User: The target is the helicase-associated domain-containing protein from Sinomonas atrocyanea.

Target sequence: MNRDLHTRFGRDITGLPALRQQGEQEFAARANELSAFMRERDRAPEAAAAHDAAEARLGSWLDGQRAADRRGRLSPHRADALQGVLGRGWSSAR

Starting antibody Fv, numbered sequentially along each chain: VH: EVQLVESGGGLVQPGGSLRLSCAASGFTFSDYEMNWVRQAPGKGLEWVSYISASGDYIYYADSVKGRFTISRDNAKNSLYLQMNSLRAEDTAVYYCARVGDDLGPNVYFDHWGQGTLVTVSS VL: DIQLTQSPSSLSASVGDRVTITCQASQDIDNWLNWYQQKPGKAPKLLIYDASTLHTGVPSRFSGSGSGTDFTFTISSLQPEDIATYYCQQGGLSEIITFGGGTKVEIK

This is the structural model for those sequences.
């Protein structure tokens, strides 16, 4: 099976269709939430937001995407989507 | 069946050097991120180093930066840890560990070798 | 840096008991929390990843739950072969990977 080929930018995401579709739907929902946050606040959400659990969760999610990109684990389409929302240099270390 | 076999452990004096190897079989080694994790006698697990599947992305725990070098040879299905300037606190069993196949950012270790003991003592 | 605090550090329970171990992260780590079992003299073995997903071949008496900062690992009915030390581990929020201090589980 080619499911083990995905750890570099050429990662094959054609595994089990239902689980893959759920994973892509979850990414899209978080990216939409991020886009809405950016429109409202004109900044990225922070994982350290002490009094806003929703911001803290979204910030942690984003930090995970950043770390994945810095490891070469983030798929090109997810990296492109986040660059579209956040701009170039979006995955630089926080 | 996935197998990871560490070797190269032994007794070494403080300030000395040692090179660990991990031989991989039963999977396409070049597709997997690899790690070294160590465990001092009677203590918990401590992450040491990470290397991406291509070898292009490498990270270390602060306690070993500048002294240890992780590397891989994908043609030989092998992972390495070069350990220099060894200290007593480096005494541990060293495991090689494979990162699981997942679509998200999570890094988890789905297979581990048996470990090789490194003892740093006068 | 993310610290993981495991509780308790050790416990004794009878065969058939429900065992619960907690892991608390120093900041929100989404659901990127994993659980390992290590029997004396053996390598660690993955039980649970993504907080609640059982690894292939792991008995259903093992389960995990939680998200954010507070995570729970449960053995629904302790068996003699479950004598081990259990570790939580995070990785995914940064380049740094962290383990909890471990929980030693013994049979009374």
């Amino acid at each position: 099976m080619n499911r083990d080929l995905h750890t570099r930018f050429g990662r094959d995401i054609t595994g089990l269709p239902a689980l893959r579709q759920q994973g892509e739907q979850e990414f899209a929902a978080r990216a939409n939430e991020l886009s809405a946050f950016m429109r409202e606040r004109d900044r990225a959400p922070e994982a350290a937001a002490a009094h806003d659990a929703a911001e803290a969760r979204l910030g942690s999610w984003l930090d995970g995407q950043r770390a994945a990109d810095r490891r070469g684990r983030l798929s090109p389409h997810r990296a492109d989507a986040l660059q579209g929302v956040l701009g170039r240099g979006w995955s630089s270390a926080r | 069946e996935v197998q990871l076999v560490e070797s190269g452990g032994g007794l070494v004096q403080p300030g000395g050097s040692l090179r660990l190897s991990c031989a991989a079989s039963g999977f396409t080694f070049s597709d997997y991120e690899m790690n070294w994790v160590r465990q001092a006698p009677g203590k918990g697990l401590e992450w040491v180093s990470y290397i991406s599947a291509s070898g292009d992305y490498i990270y270390y725990a602060d306690s070993v930066k500048g002294r240890f070098t992780i590397s891989r040879d994908n043609a030989k299905n092998s992972l390495y840890l070069q350990m220099n300037s060894l200290r007593a606190e480096d005494t541990a069993v060293y495991y090689c560990a494979r990162v699981g196949d997942d679509l998200g950012p999570n890094v988890y270790f789905d297979h581990w070798g048996q470990g090789t003991l490194v003892t740093v003592s006068s | 840096d993310i610290q993981l605090t495991q509780s308790p550090s050790s416990l004794s329970a009878s065969v058939g008991d429900r065992v619960t171990i907690t892991c608390q992260a120093s900041q929100d780590i989404d659901n990127w929390l994993n659980w390992y079992q290590q029997k004396p003299g053996k390598a660690p073995k993955l039980l649970i990843y993504d907080a609640s997903t059982l690894h292939t071949g792991v008995p259903s008496r093992f389960s995990g739950s939680g998200s954010g900062t507070d995570f729970t690992f449960t053995i629904s009915s302790l068996q003699p072969e479950d004598i081990a030390t259990y570790y939580c581990q995070q990785g995914g929020l940064s380049e740094i990977i962290t383990f909890g201090g471990g929980t030693k589980v013994e049979i009374k």

Advisor: Every structure here is computed, and each effect on binding comes from a calculated interface score rather than a measurement.

User: What does the first trial show, with proline in place of light Ser94?

Advisor: It is a large predicted loss. The backbone of this CDR-L3 serine hydrogen-bonds to target Arg71, whereas the variant cannot be placed reliably. Proline restricts the backbone and may distort that contact.

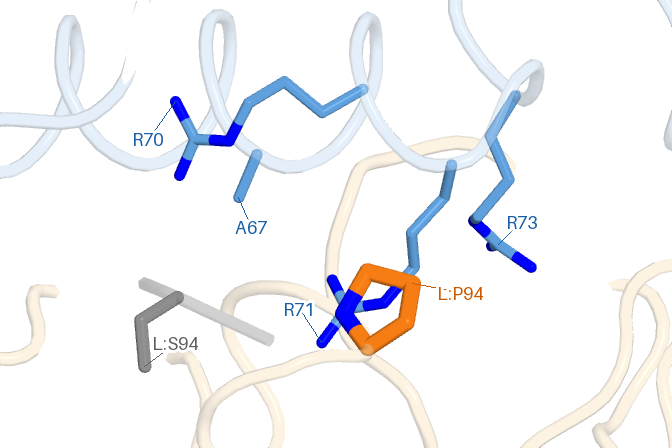
Proline in place of light Ser94, overlaid on the baseline pose near target Arg70 and Arg71, with the old side chain gray, the new orange and target residues blue. The close-ups each come from a single predicted structure, whose polar contacts are dashed; a bond that most other predictions lack is treated as absent in the text.

User: And aspartate in place of both heavy Ser30 and light Ser94?

Advisor: The modelled interface deteriorates sharply. Heavy Ser30 has no lasting target contact, light Ser94 bonds to target Arg71, and no dependable pose emerges once both are replaced. Position 94 is the likelier culprit, though this trial cannot separate them.

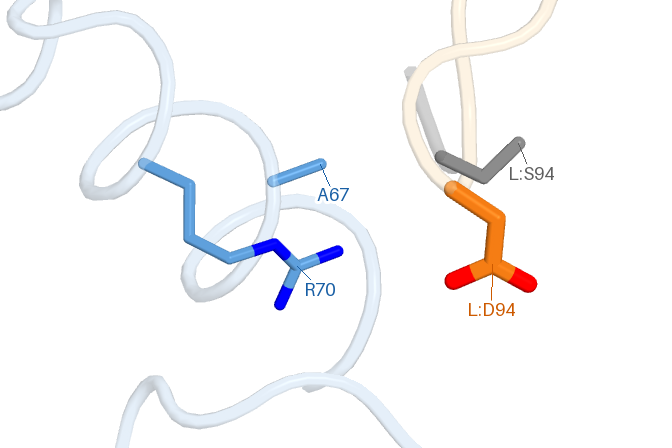
Aspartate in place of light Ser94, overlaid on the baseline pose near target Ala67 and Arg70.

User: What about phenylalanine in place of heavy Tyr57?

Advisor: Predicted affinity is lower. Either ring in CDR-H2 rests against target Arg70, Arg71 and Gly72. Phenylalanine even reaches target Asn2, and the light Gly91 backbone gains a bond to target Arg71, so the contacts do not explain the loss.

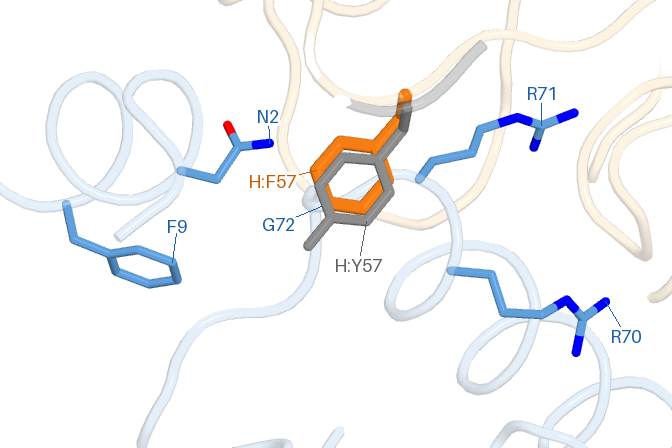
Phenylalanine in place of heavy Tyr57, with target Asn2, Arg70, Arg71 and Gly72.

User: Next is phenylalanine in place of heavy Pro105.

Advisor: This is far inferior by the score. The CDR-H3 proline sits against target Gly64, while the variant has no trustworthy pose. A helical glycine allows a close approach, which a large ring probably obstructs.

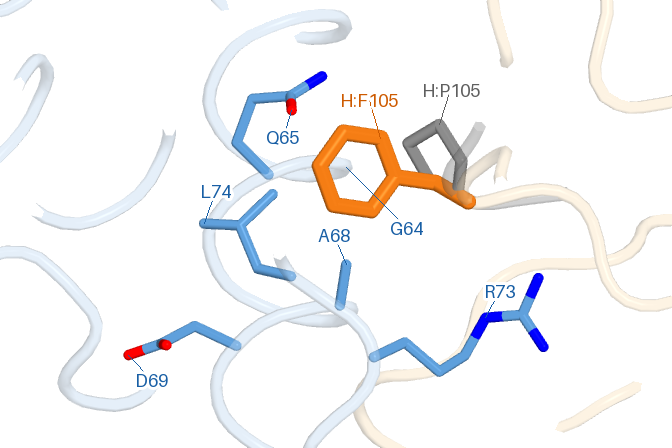
Phenylalanine in place of heavy Pro105, overlaid on the baseline pose near target Gly64 and Ala68.

User: How does asparagine fare in place of light Asp30?

Advisor: The modelled interface improves, and this becomes the baseline. The CDR-L1 aspartate's salt bridge with target Arg30 gives way to hydrogen bonds with target Ser60 and the Arg57 backbone. Unlike aspartate, asparagine can donate a side-chain hydrogen bond to a backbone carbonyl, which may explain the gain. Nearby, light Asp28 picks up target Ala56 but loses its backbone bond to target Ser60.

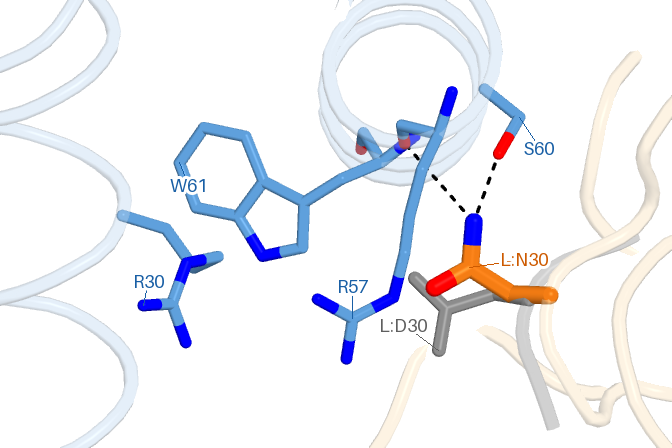
Asparagine in place of light Asp30, with target Arg30, Arg57 and Ser60.

User: Now asparagine in place of heavy Ser54, with aspartate in place of light Asn30?

Advisor: The pair is predicted to bind more weakly. Heavy position 54 loses its hydrogen bonds to target Asp4, and light position 30 trades those to target Arg57 and Ser60 back for the Arg30 salt bridge. Undoing the previous gain probably contributes, though both changes may matter.

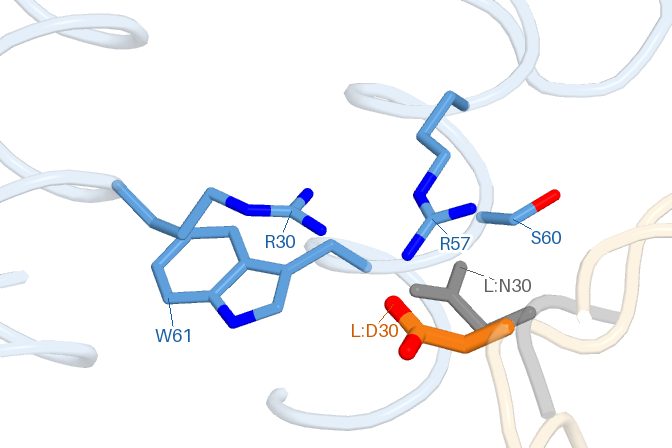
Aspartate in place of light Asn30, with target Arg30, Arg57 and Ser60.

User: What comes of arginine in place of heavy Tyr57 and isoleucine in place of heavy Val107?

Advisor: Predicted affinity is higher, and both join the baseline. Arginine keeps the tyrosine's packing against target Arg71 and adds a hydrogen bond to the target Arg70 backbone. In CDR-H3, valine touches target Arg71, while the longer isoleucine also reaches Arg73, plausibly along the nonpolar stretches of those side chains. Either change could account for the gain.

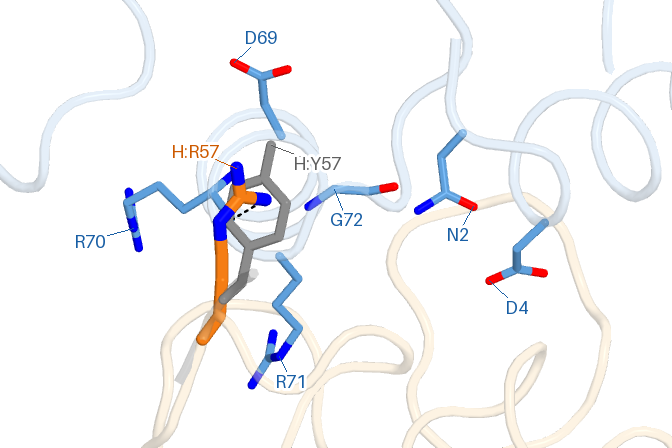
Arginine in place of heavy Tyr57, with target Arg70, Arg71 and Gly72.

User: And leucine in place of light Ile29, plus serine in place of light Ile96?

Advisor: The score is essentially unchanged, so the baseline stays. Before and after, position 29 only grazes target Ser60 and position 96 only brushes target Arg71, suggesting that neither contributes much.

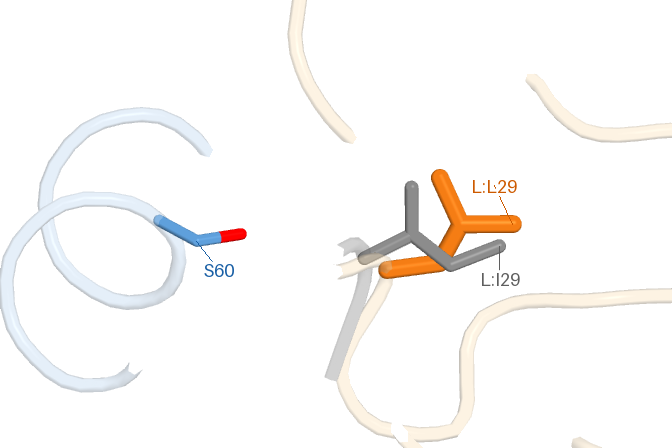
Leucine in place of light Ile29, beside target Ser60.

User: What happens with lysine in place of heavy Arg57?

Advisor: Predicted affinity is about level, and arginine remains. Lysine gives up the bond to the target Arg70 backbone and the packing on target Arg71, just skimming Arg70. Those contacts may be worth little, or a new bond from the light Asp28 backbone to target Ser60 may compensate.

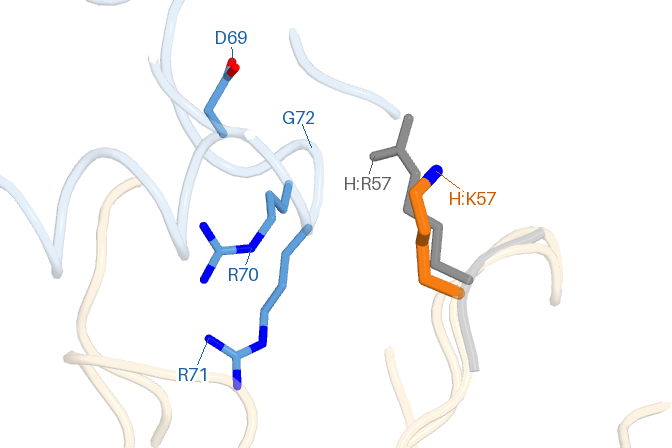
Lysine in place of heavy Arg57, with target Arg70 and Arg71.

User: How about asparagine in place of heavy Ser54 and glycine in place of heavy Leu103?

Advisor: There is no clear predicted gain or loss, and neither is kept. The serine's faint touch on target Asn2 and the leucine's packing on target Phe9 both vanish. New hydrogen bonds may offset this, including one from the heavy Pro105 backbone to target Arg73 and one from light Ser67 to target Arg57.

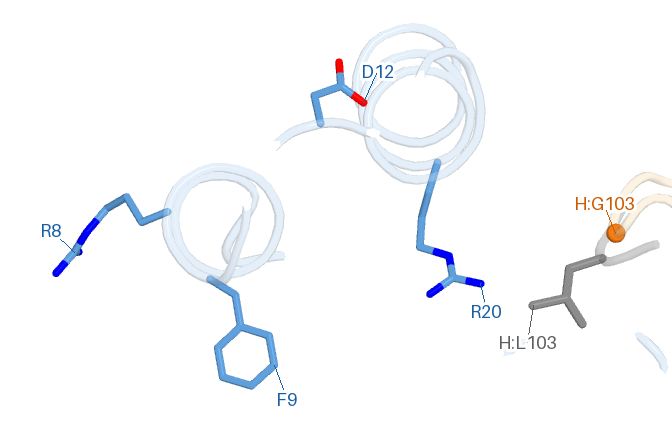
Glycine in place of heavy Leu103, with target Arg8 and Phe9.

User: Next is tryptophan in place of heavy Ile107.

Advisor: It is inferior by the score. Isoleucine lies against target Arg71 and Arg73, but tryptophan keeps only Arg71. Although new backbone bonds form, heavy Tyr50 loses target Arg71 and heavy Gly104 loses its bond to target Arg73. The bulky ring seems to unsettle its neighbors.

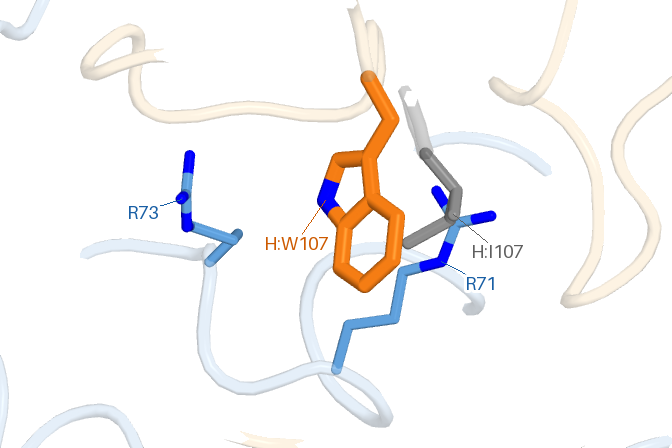
Tryptophan in place of heavy Ile107, with target Arg71 and Arg73.

User: What about aspartate in place of heavy Glu33?

Advisor: This is predicted to bind more tightly and is carried forward. The CDR-H1 glutamate packs against and pairs with target Arg73, whereas aspartate forms salt bridges with both target Arg3 and Arg73. The shorter side chain apparently positions the same charge better. Around target Arg73, heavy Leu103 gains packing and the heavy Gly100 backbone gains a bond, while heavy Gly104 loses one.

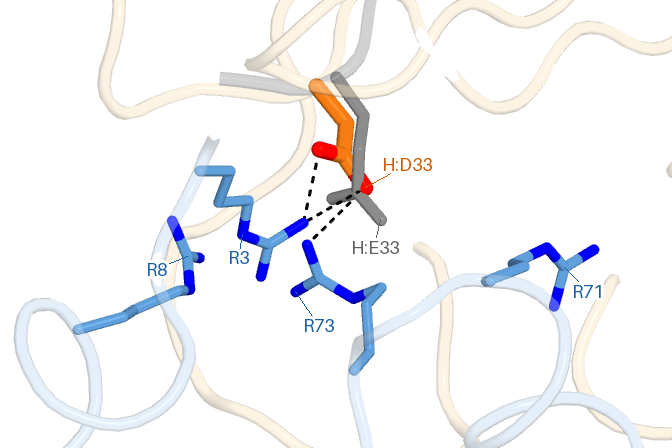
Aspartate in place of heavy Glu33, with target Arg3 and Arg73.

User: And tyrosine in place of heavy Ile107, with proline in place of light Gly92?

Advisor: Predicted affinity is much lower. In the baseline, the isoleucine meets target Arg71 and Arg73, and the glycine lightly touches target Asp63, Gly64 and Ala67. The variant's placement is uncertain. Crowding by the ring, a stiffened CDR-L3, or both could be responsible.

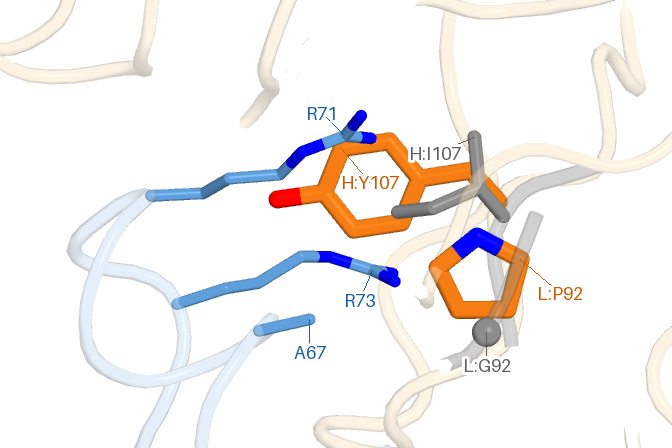
Tyrosine in place of heavy Ile107 and proline in place of light Gly92, with target Ala67, Arg71 and Arg73.

User: What about serine in place of light Leu93 and glutamine in place of light Glu95?

Advisor: Together they bring a large predicted loss. Leucine packs against target Ser60 and glutamate forms a salt bridge with target Arg70; without them, no convincing pose is found. Nonpolar bulk and negative charge disappear together, so their separate costs are unknown.

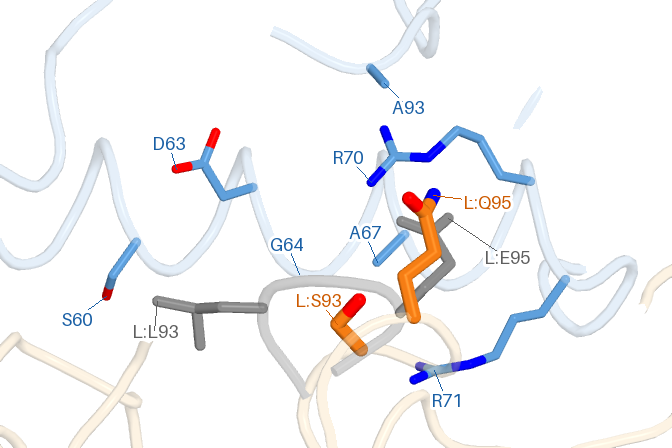
Serine in place of light Leu93 and glutamine in place of light Glu95, overlaid on the baseline pose near target Ser60 and Arg70.

User: How does tyrosine do in place of heavy Gly104?

Advisor: The modelled interface deteriorates greatly. Glycine bonds backbone to backbone with target Arg73, which tyrosine hardly reaches. The binder shifts, and heavy Gly100 and Leu103 also lose target Arg73, despite a new salt bridge between heavy Asp101 and target Arg3. The loop probably needs glycine's small size or flexibility to lie so close.

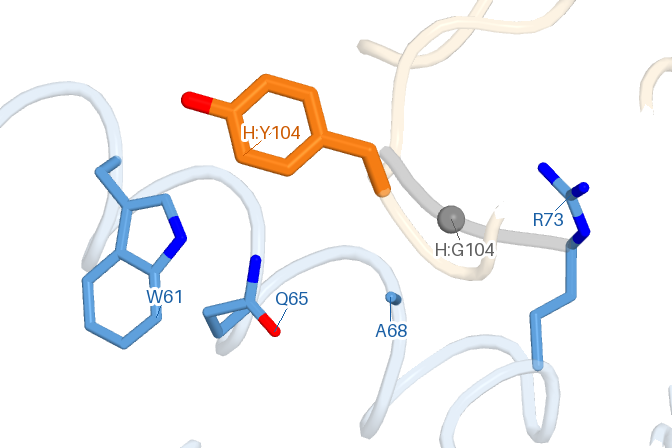
Tyrosine in place of heavy Gly104, with target Trp61, Gln65, Ala68 and Arg73.

User: And glycine in place of heavy Ile107?

Advisor: This variant is predicted to bind more weakly. Isoleucine's packing against target Arg71 and Arg73 disappears, with nothing replacing it. Taken with the tryptophan result, this suggests a space suited to a medium-sized side chain.

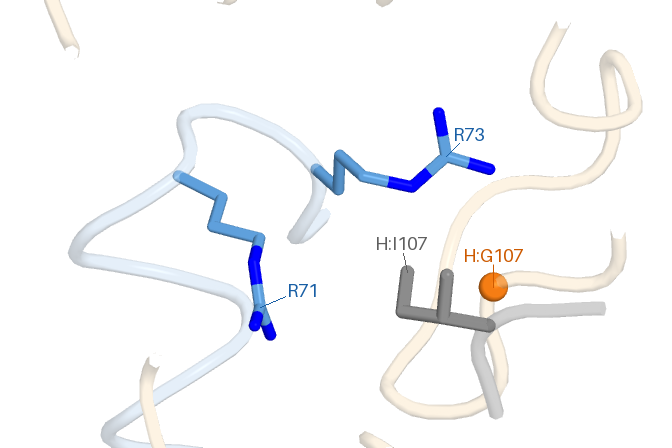
Glycine in place of heavy Ile107, with target Arg71 and Arg73.

User: What about threonine in place of heavy Ser54?

Advisor: The score holds roughly steady, and serine stays. Neither residue keeps a consistent target contact in this baseline, so the extra methyl group probably has little to act on.

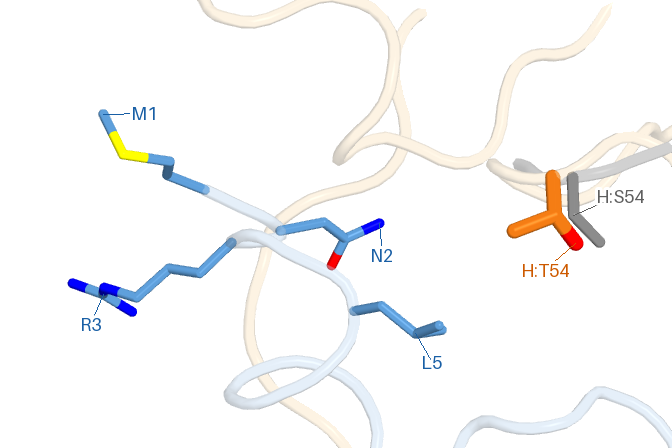
Threonine in place of heavy Ser54, near target Met1, Asn2, Arg3 and Leu5.

User: Which design is best overall, and what does this target want from a binder?

Advisor: The best carries heavy Asp33, Arg57 and Ile107 with light Asn30. It is far superior to the start by the score, and its interface is modelled with confidence.

Final sequence: VH: EVQLVESGGGLVQPGGSLRLSCAASGFTFSDYDMNWVRQAPGKGLEWVSYISASGDRIYYADSVKGRFTISRDNAKNSLYLQMNSLRAEDTAVYYCARVGDDLGPNIYFDHWGQGTLVTVSS VL: DIQLTQSPSSLSASVGDRVTITCQASQDINNWLNWYQQKPGKAPKLLIYDASTLHTGVPSRFSGSGSGTDFTFTISSLQPEDIATYYCQQGGLSEIITFGGGTKVEIK

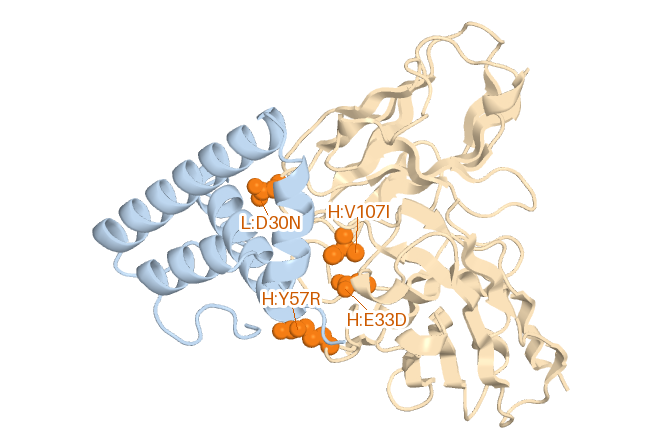
The final complex, with the target pale blue, the binder pale orange and side chains that differ from the start as orange spheres.

The predictions favor a binder built around target Arg70, Arg71 and Arg73. Acids meet their charges, with a short one at heavy 33 bridging target Arg3 and Arg73, and light Glu95 pairing with target Arg70. A medium, branched hydrophobic side chain at heavy 107 packs against target Arg71 and Arg73, while the backbones of heavy Gly104 and light Ser94 bond to target Arg73 and Arg71 respectively. Heavy 57 accepts arginine or lysine about equally.

Along the target helix, the predictions favor compact heavy Pro105 against Gly64, and a neutral hydrogen-bond donor at light 30 near Ser60, even at the cost of a salt bridge. They argue against large rings at heavy 104, 105 and 107, glycine at heavy 107, phenylalanine at heavy 57, proline at light 94, and giving up light Leu93 and Glu95 together.